# Mutating a nanobody against a rhodanese-like protein

The target is a rhodanese-like domain-containing protein from an Acidimicrobiales bacterium: MDTGGGGEPQLRVIDIRPRDDRERTGVIEGSEHIGQLVLEWRLDPDSGASEGTAAHLDDHLVIVCNQGYSSSLAAAQLQQLGFARATDLDGGIEGWIGHGLPVVPPPAAGGGHGAS

The starting nanobody, numbered sequentially along its chain, is: QVQLVESGGGLVQAGGSLRLACIASGRTANILTMAWFRQAPGKEREFVAAIFGLGLPTYYGESVKGRFTISRDNAKNTVYLQMNRLKPEDTAVYFCAALTKLTGRPRTEKRYDFWGQGTQVTVSS

Predicted structure:
Amino acid sequence: MDTGGGGEPQLRVIDIRPRDDRERTGVIEGSEHIGQLVLEWRLDPDSGASEGTAAHLDDHLVIVCNQGYSSSLAAAQLQQLGFARATDLDGGIEGWIGHGLPVVPPPAAGGGHGAS
Amino acid sequence: QVQLVESGGGLVQAGGSLRLACIASGRTANILTMAWFRQAPGKEREFVAAIFGLGLPTYYGESVKGRFTISRDNAKNTVYLQMNRLKPEDTAVYFCAALTKLTGRPRTEKRYDFWGQGTQVTVSS
């Protein structure tokens, strides 16, 4: 994960799926894992739980689920919190794979989101 | 590994349009992000546009926002740059670039590992 330079909006790809789904399909290399139930809390810099996962409001956040349904809801909820550039991955990870784009095995347990 | 070939450059009058194409070959299944950069004579290379994954998000340099559109055709392993309302200051060699790893900074030229040889765009007054 390249996080060089402050101040400009970053691209972050965030996989919200549980471990079993990530192991089954693989993940996008360099993506972060933040479980759906804690997503907004982990991304909010003011929450006290964001420890290295906080996002700036103008970051481009690409939310990944299996087929795009729960990630589109999650993206809409983030937009309501002020993350105006939150979006889902169209068709989810299955759409990504179906178009021939690469996946890798998820990181070992305890390393479920990208390095900061 | 990945080879990139640009086409579509040429001479156009101010206010006109051009469409650049960049065809990727080799290990193209590994490409996560494609971008366009440009370099005018005597200037440093400048970010123009980038496109992630299947087409979103897209990124634009401030000087081209609203006038240029980047798009992707996965079936052809091709990325396009539609350039509208061209100005003489758009004159440059345009380079296609590609990344096989995710970056939080898709505007940063040093992140890109694969580059085409460039295509000349000249906009006359």
């Amino acid at each position: 994960m390249d996080t060089g330079g402050g101040g400009e909006p970053q691209l972050r790809v965030i996989d919200i799926r549980p471990r079993d789904d990530r192991e089954r399909t693989g993940v996008i290399e360099g993506s972060e894992h933040i479980g759906q139930l804690v997503l907004e809390w982990r991304l909010d810099p003011d929450s006290g739980a964001s420890e290295g996962t906080a996002a700036h409001l103008d970051d481009h956040l690409v939310i990944v689920c299996n087929q795009g349904y729960s990630s589109s809801l999650a993206a809409a909820q983030l937009q309501q919190l002020g993350f105006a550039r939150a979006t889902d991955l169209d068709g989810g990870i299955e759409g990504w794979i179906g178009h021939g784009l690469p996946v890798v095995p998820p990181p070992a347990a305890g390393g479920g989101h990208g390095a900061s | 590994q990945v080879q990139l070939v640009e086409s579509g450059g040429g001479l156009v009058q101010a206010g006109g349009s051009l469409r650049l194409a960049c065809i990727a070959s080799g290990r193209t299944a590994n490409i996560l992000t494609m971008a366009w950069f440009r370099q005018a004579p005597g200037k440093e290379r400048e970010f123009v546009a980038a496109i992630f994954g299947l087409g979103l998000p897209t990124y634009y340099g401030e000087s081209v926002k609203g006038r240029f559109t980047i798009s992707r055709d996965n079936a052809k392993n091709t990325v396009y740059l539609q350039m509208n309302r061209l100005k003489p200051e758009d004159t440059a060699v345009y380079f296609c670039a590609a990344l096989t790893k995710l970056t939080g900074r898709p505007r940063t030229e040093k992140r890109y590992d694969f580059w085409g040889q460039g295509t000349q765009v000249t906009v006359s007054s």

All structures and outcomes here come from computation, not measurement.

## Round 1: L to T at position 102

With L to T at position 102, the binder is predicted to bind less tightly. In the parent, the best design so far, CDR3 residue L102 rests against the target's L11, V13 and G30. The mutant has no reliable pose, plausibly because threonine brings a hydroxyl into this nonpolar patch. The parent stays.

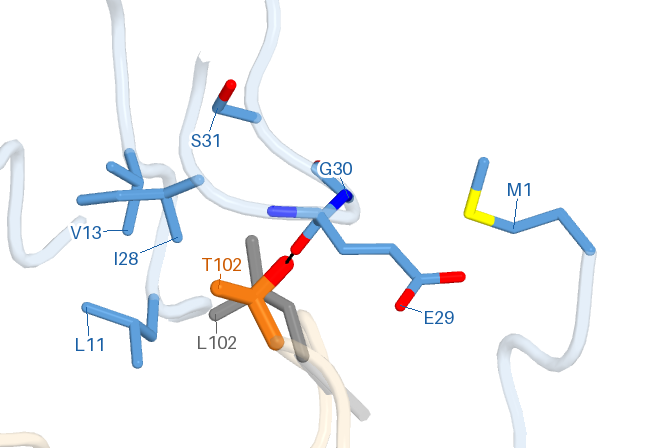
L to T at position 102 is shown near target L11, V13 and G30, with the old side chain gray, the new one orange and target residues blue. Each close-up shows one of several predicted models, with close polar atoms joined by dashes; the discussion ignores those that don't recur across predictions.

## Round 2: A to R at position 29, L to K at position 102

If both mutations are made, predicted affinity decreases. A29 in CDR1 only grazes target G100, L101 and P102, while binder L102 occupies the nonpolar patch. Burying lysine's charge there could be costly, but the mutant cannot be placed with confidence and arginine may share the blame. Neither is kept.

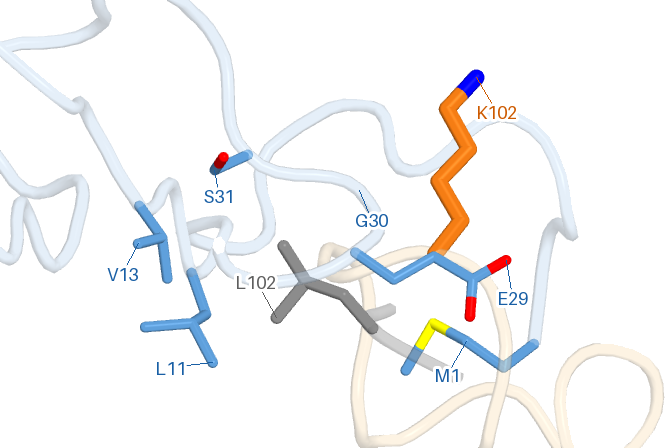
L to K at position 102 is shown with target L11, V13 and G30.

## Round 3: A to L at position 29, P to L at position 106

Where these two leucines are introduced, computed affinity slips. A29 lies at the rim of the interface, and P106 in CDR3 only brushes target L11. Losing proline may loosen the loop, but these light contacts do not explain the result, and the mutant's pose is uncertain. Both are dropped.

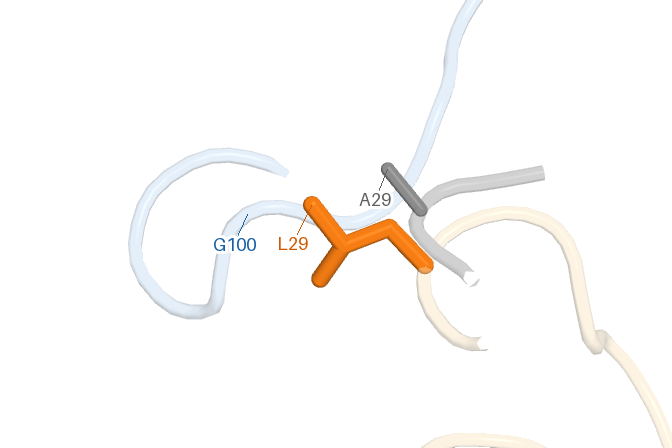
A to L at position 29 is shown beside target G100.

## Round 4: L to I at positions 54 and 102, G to Q at position 104, R to L at position 111

Following these mutations, the target is expected to be bound worse than by the parent. In the parent, L54 in CDR2 lies against target H99 and L101, and L102 covers the nonpolar patch. Further along CDR3, G104 forms a backbone hydrogen bond with target L11, and R111 grazes target D2. No dependable pose emerges, and no single mutation can be blamed. The parent stays.

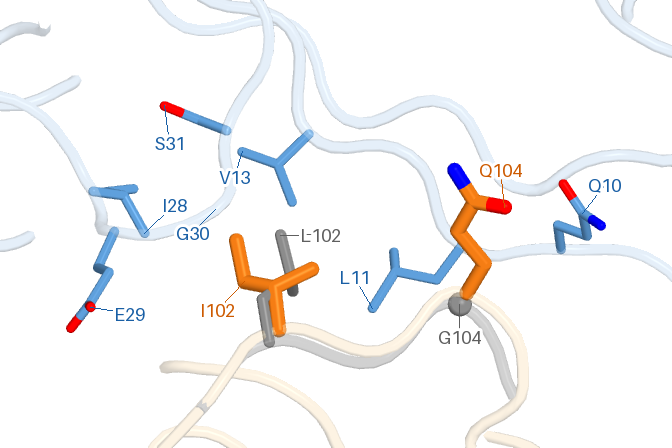
L to I at position 102 and G to Q at position 104 are shown with target Q10, L11, V13 and G30.

## Round 5: L to Y at position 54, L to Q at position 102

The form carrying both mutations grips the target less tightly in the model. Tyrosine may be too bulky beside target H99 and L101, and glutamine too polar for target L11 and V13. Without a trustworthy pose, both explanations remain inferences. The leucines stay.

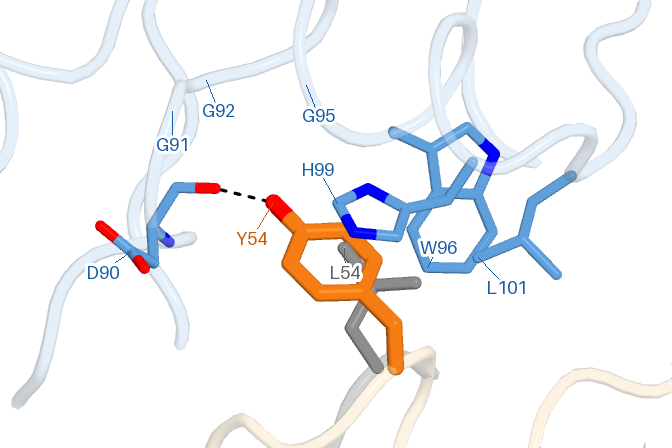
L to Y at position 54 is shown with target W96, H99 and L101.

## Round 6: G to Q at position 104

For G to Q at position 104, the prediction is an improvement over the parent. Glutamine keeps the backbone hydrogen bond to target L11 and adds a side chain that lies against target Q10, although binder L102 loses its contact with L11. The added surface, or a backbone less flexible than glycine's, may steady CDR3 along the target strand. This mutation was also in round 4, so that loss probably involved its companions. The mutant becomes the parent.

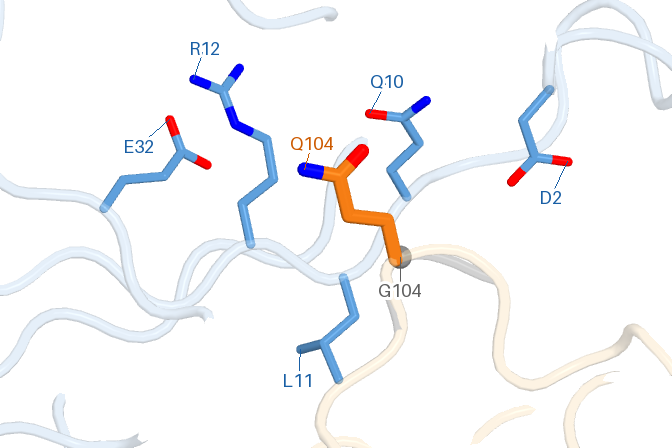
G to Q at position 104 is shown with target Q10, L11 and R12.

## Round 7: L to I at position 54, T to R at position 108

With these mutations, the binder is predicted to bind about as tightly as the parent. I54 keeps the contact with target H99 but loses target L101. In CDR3, T108 has no steady partner, whereas R108 forms a salt bridge with target E8. The effects may cancel, or both may be small. The parent stays.

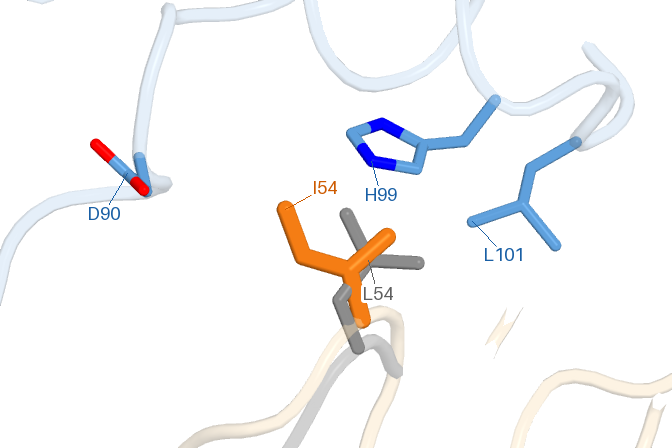
L to I at position 54 is shown with target H99 and L101.

## Round 8: L to I at positions 32 and 54

If both leucines become isoleucine, predicted affinity increases. I32 in CDR1 meets target W96 and P102, as leucine does, and I54 again touches H99 without L101. Isoleucine branches closer to the backbone and may fit these rings better, but neither residue gains a partner, so the contacts leave the gain unexplained. Both are carried forward.

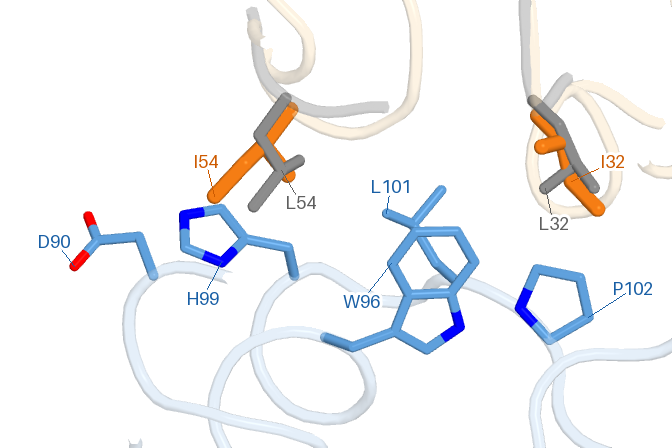
L to I at positions 32 and 54 is shown with target W96, H99, L101 and P102.

## Round 9: I to V at position 32, Y to R at position 59, L to A at position 102, T to I at position 103

Where these mutations are made, computed affinity falls steeply. Valine and alanine remove carbon from the contacts with target W96 and P102 and with target L11 and V13. Arginine replaces a CDR2 tyrosine that both leans on target H60 and hydrogen bonds to it, while T103 only skims target L11. Several contacts are thus at risk together, and no credible pose results. All are discarded.

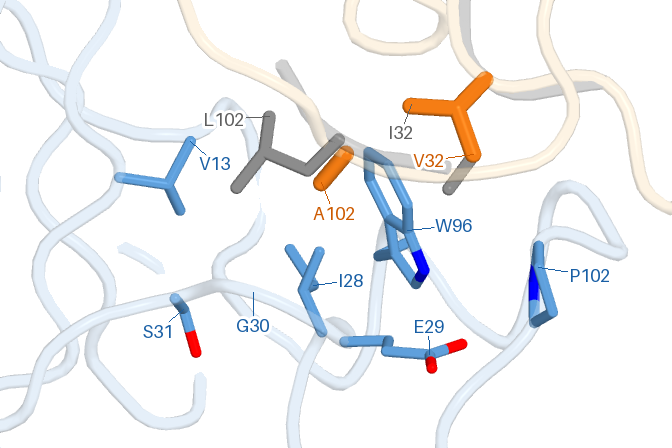
L to A at position 102 and I to V at position 32, laid onto the earlier design's pose, are shown with target V13, G30, W96 and P102.

## Round 10: I to L at position 32, Q to G at position 104

Following these two reversions, the target is expected to be bound far worse than by the parent. Glycine removes the side chain that meets target Q10, leucine reshapes the contact with target W96 and P102, and the pose becomes unreliable. The mutant is the starting design plus I54, so I54 alone does not appear to sustain the gains. I32 and Q104 stay.

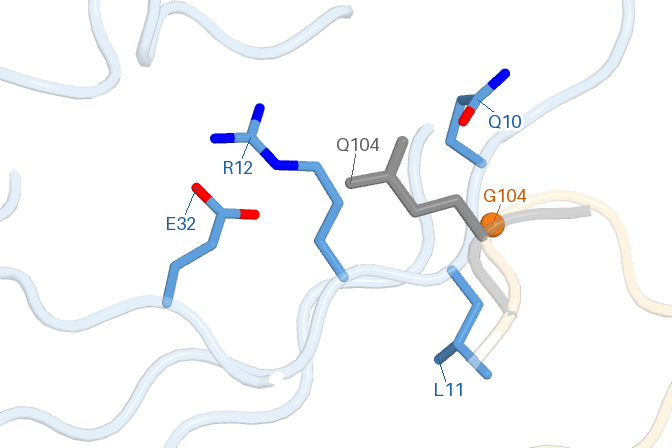
Q to G at position 104 is shown with target Q10, L11 and R12.

## Round 11: A to M at position 29, I to N at position 54, R to N at position 105, R to H at position 107

This form of the binder grips the target far less tightly in the model. M29 remains peripheral. N54 still touches target H99 and adds a hydrogen bond to the backbone of target D90. In CDR3, N105 trades a faint contact with target E8 for equally faint ones near the target's N-terminus. H107 keeps its contact with E8 and is no longer a like charge near target R85.

The apparent gains do not rescue the design. Removing two arginines near acidic E8, or making position 54 polar, may cost more. None is kept.

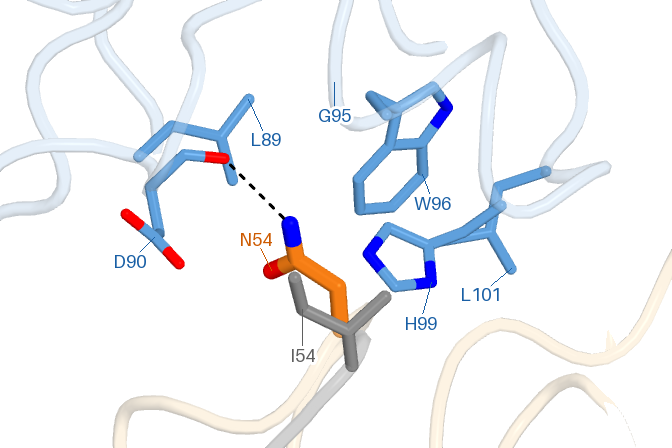
I to N at position 54 is shown with target D90, H99 and L101.

## Round 12: T to S at position 28, T to V at position 103, T to R at position 108, R to Y at position 111

For this set, the prediction is an improvement over the parent. Binder positions 28 and 111 have no steady target contact before or after, and position 103 still only skims target L11. The visible gain is a salt bridge from R108 to target E8. That bridge came with no net benefit in round 7, so it cannot take sole credit. All four are carried forward.

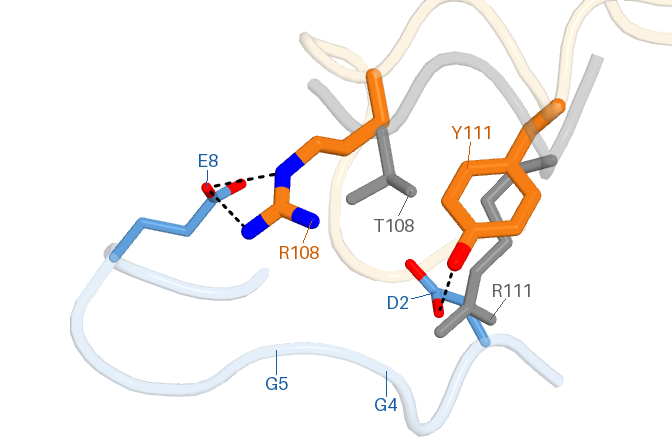
T to R at position 108 and R to Y at position 111 are shown with target D2 and E8.

## Round 13: K to T at position 101, L to V at position 102

With these CDR3 mutations, the binder is predicted to bind more tightly. K101 has no steady partner, but T101 lies against target E29 and hydrogen bonds to its backbone. V102 retains target L11, V13 and G30 and adds a backbone hydrogen bond with E29. Framework residue N74 also gains a hydrogen bond to the backbone of target H99.

The shorter side chains may let the loop settle closer. Valine resembles the threonine of round 1 in shape but has no hydroxyl, consistent with a preference for nonpolar residues here. The pair enters the parent.

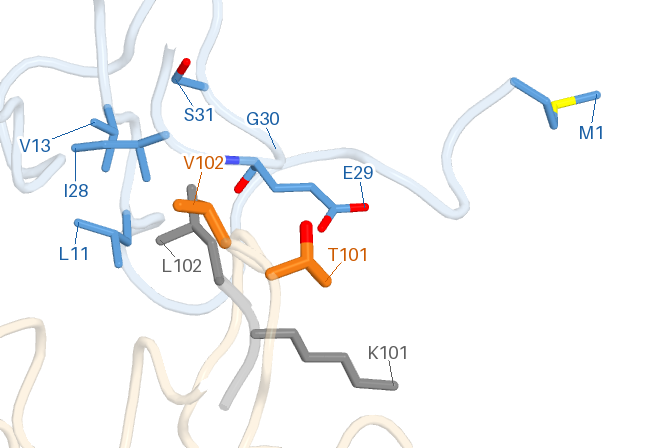
L to V at position 102 and K to T at position 101 are shown with target L11, V13, E29 and G30.

## Round 14: G to I at position 53, P to L at position 57, V to M at position 103, Q to L at position 104

If these mutations are made, predicted affinity decreases sharply. In the parent's CDR2, G53 sits near target W96 and L101, and P57 rests on target L11 and H60. V103 skims L11, while Q104 now meets both Q10 and R12 of the target. Replacing glycine and proline may distort CDR2, and leucine may suit those polar neighbors poorly, but no reliable pose is available to check. The parent stays.

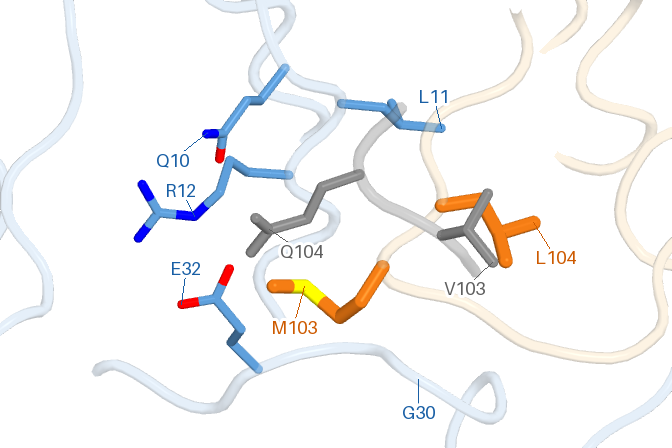
Q to L at position 104 and V to M at position 103, laid onto the earlier design's pose, are shown with target Q10, L11 and R12.

## Round 15: T to K at position 101, Q to H at position 104, R to T at position 108, Y to E at position 111

Where these mutations are made, computed affinity is roughly preserved. K101 touches target E29 without the hydrogen bond. H104 keeps target Q10 and the backbone bond to L11, but loses R12. T108 gives up the salt bridge, and position 111 still has no steady partner. Elsewhere, binder N74 loses its hydrogen bond and R105 its contact with target E8, while P106 gains contact with target L11. The lost interactions therefore seem dispensable or compensated. The parent stays.

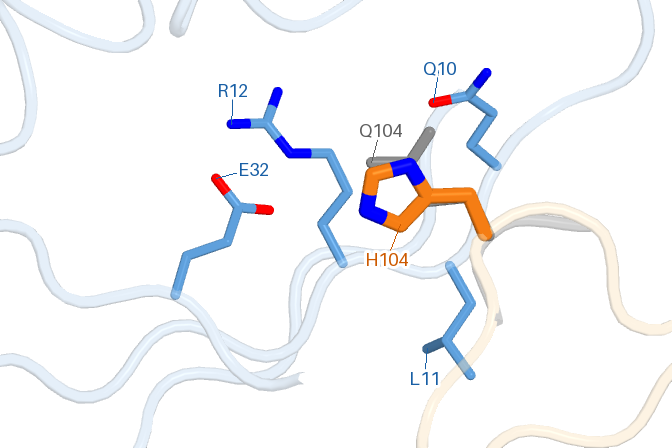
Q to H at position 104 is shown with target Q10, L11 and R12.

## The resulting design

The best design overall comes from round 13. It is predicted to bind far better than the start, with moderate confidence in the modelled interface.

Its sequence is: QVQLVESGGGLVQAGGSLRLACIASGRSANIITMAWFRQAPGKEREFVAAIFGIGLPTYYGESVKGRFTISRDNAKNTVYLQMNRLKPEDTAVYFCAALTTVVQRPRREKYYDFWGQGTQVTVSS

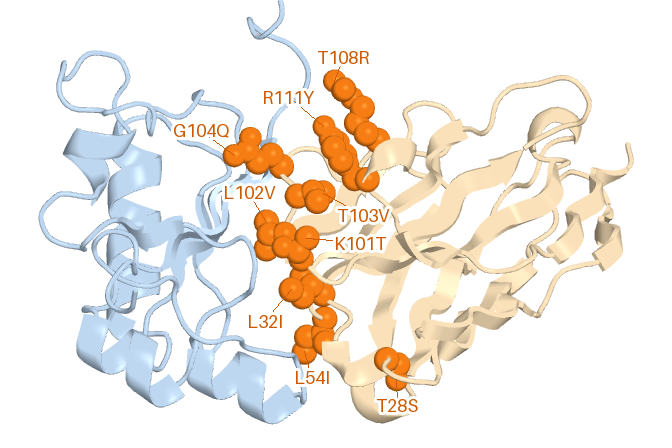
The final complex shows the target in pale blue, the binder in pale orange and the side chains that differ from the start as orange spheres.

## What the target wants from a binder

The predictions favor nonpolar cover for target L11, V13 and W96, supplied by binder F52, V102 and I32. Position 102 does well with leucine or valine, and every variant with a polar, charged or tiny residue there fares worse, as does the one with isoleucine, though only threonine is tested alone. Binder I54 meets target H99, while P57 and Y59 meet target H60.

The predictions also favor CDR3 backbone hydrogen bonds to target L11 and E29, with a polar side chain at position 104 beside target Q10. Glutamine is the best supported choice, and histidine appears tolerated. T101 against target E29 and R108 opposite target E8 suit their partners but seem optional.

They disfavor glycine at position 104 and, less certainly, bulky or polar residues at position 54, replacement of G53, P57 or Y59, and the joint loss of R105 and R107. An extra hydrogen bond or salt bridge does not by itself ensure better predicted binding.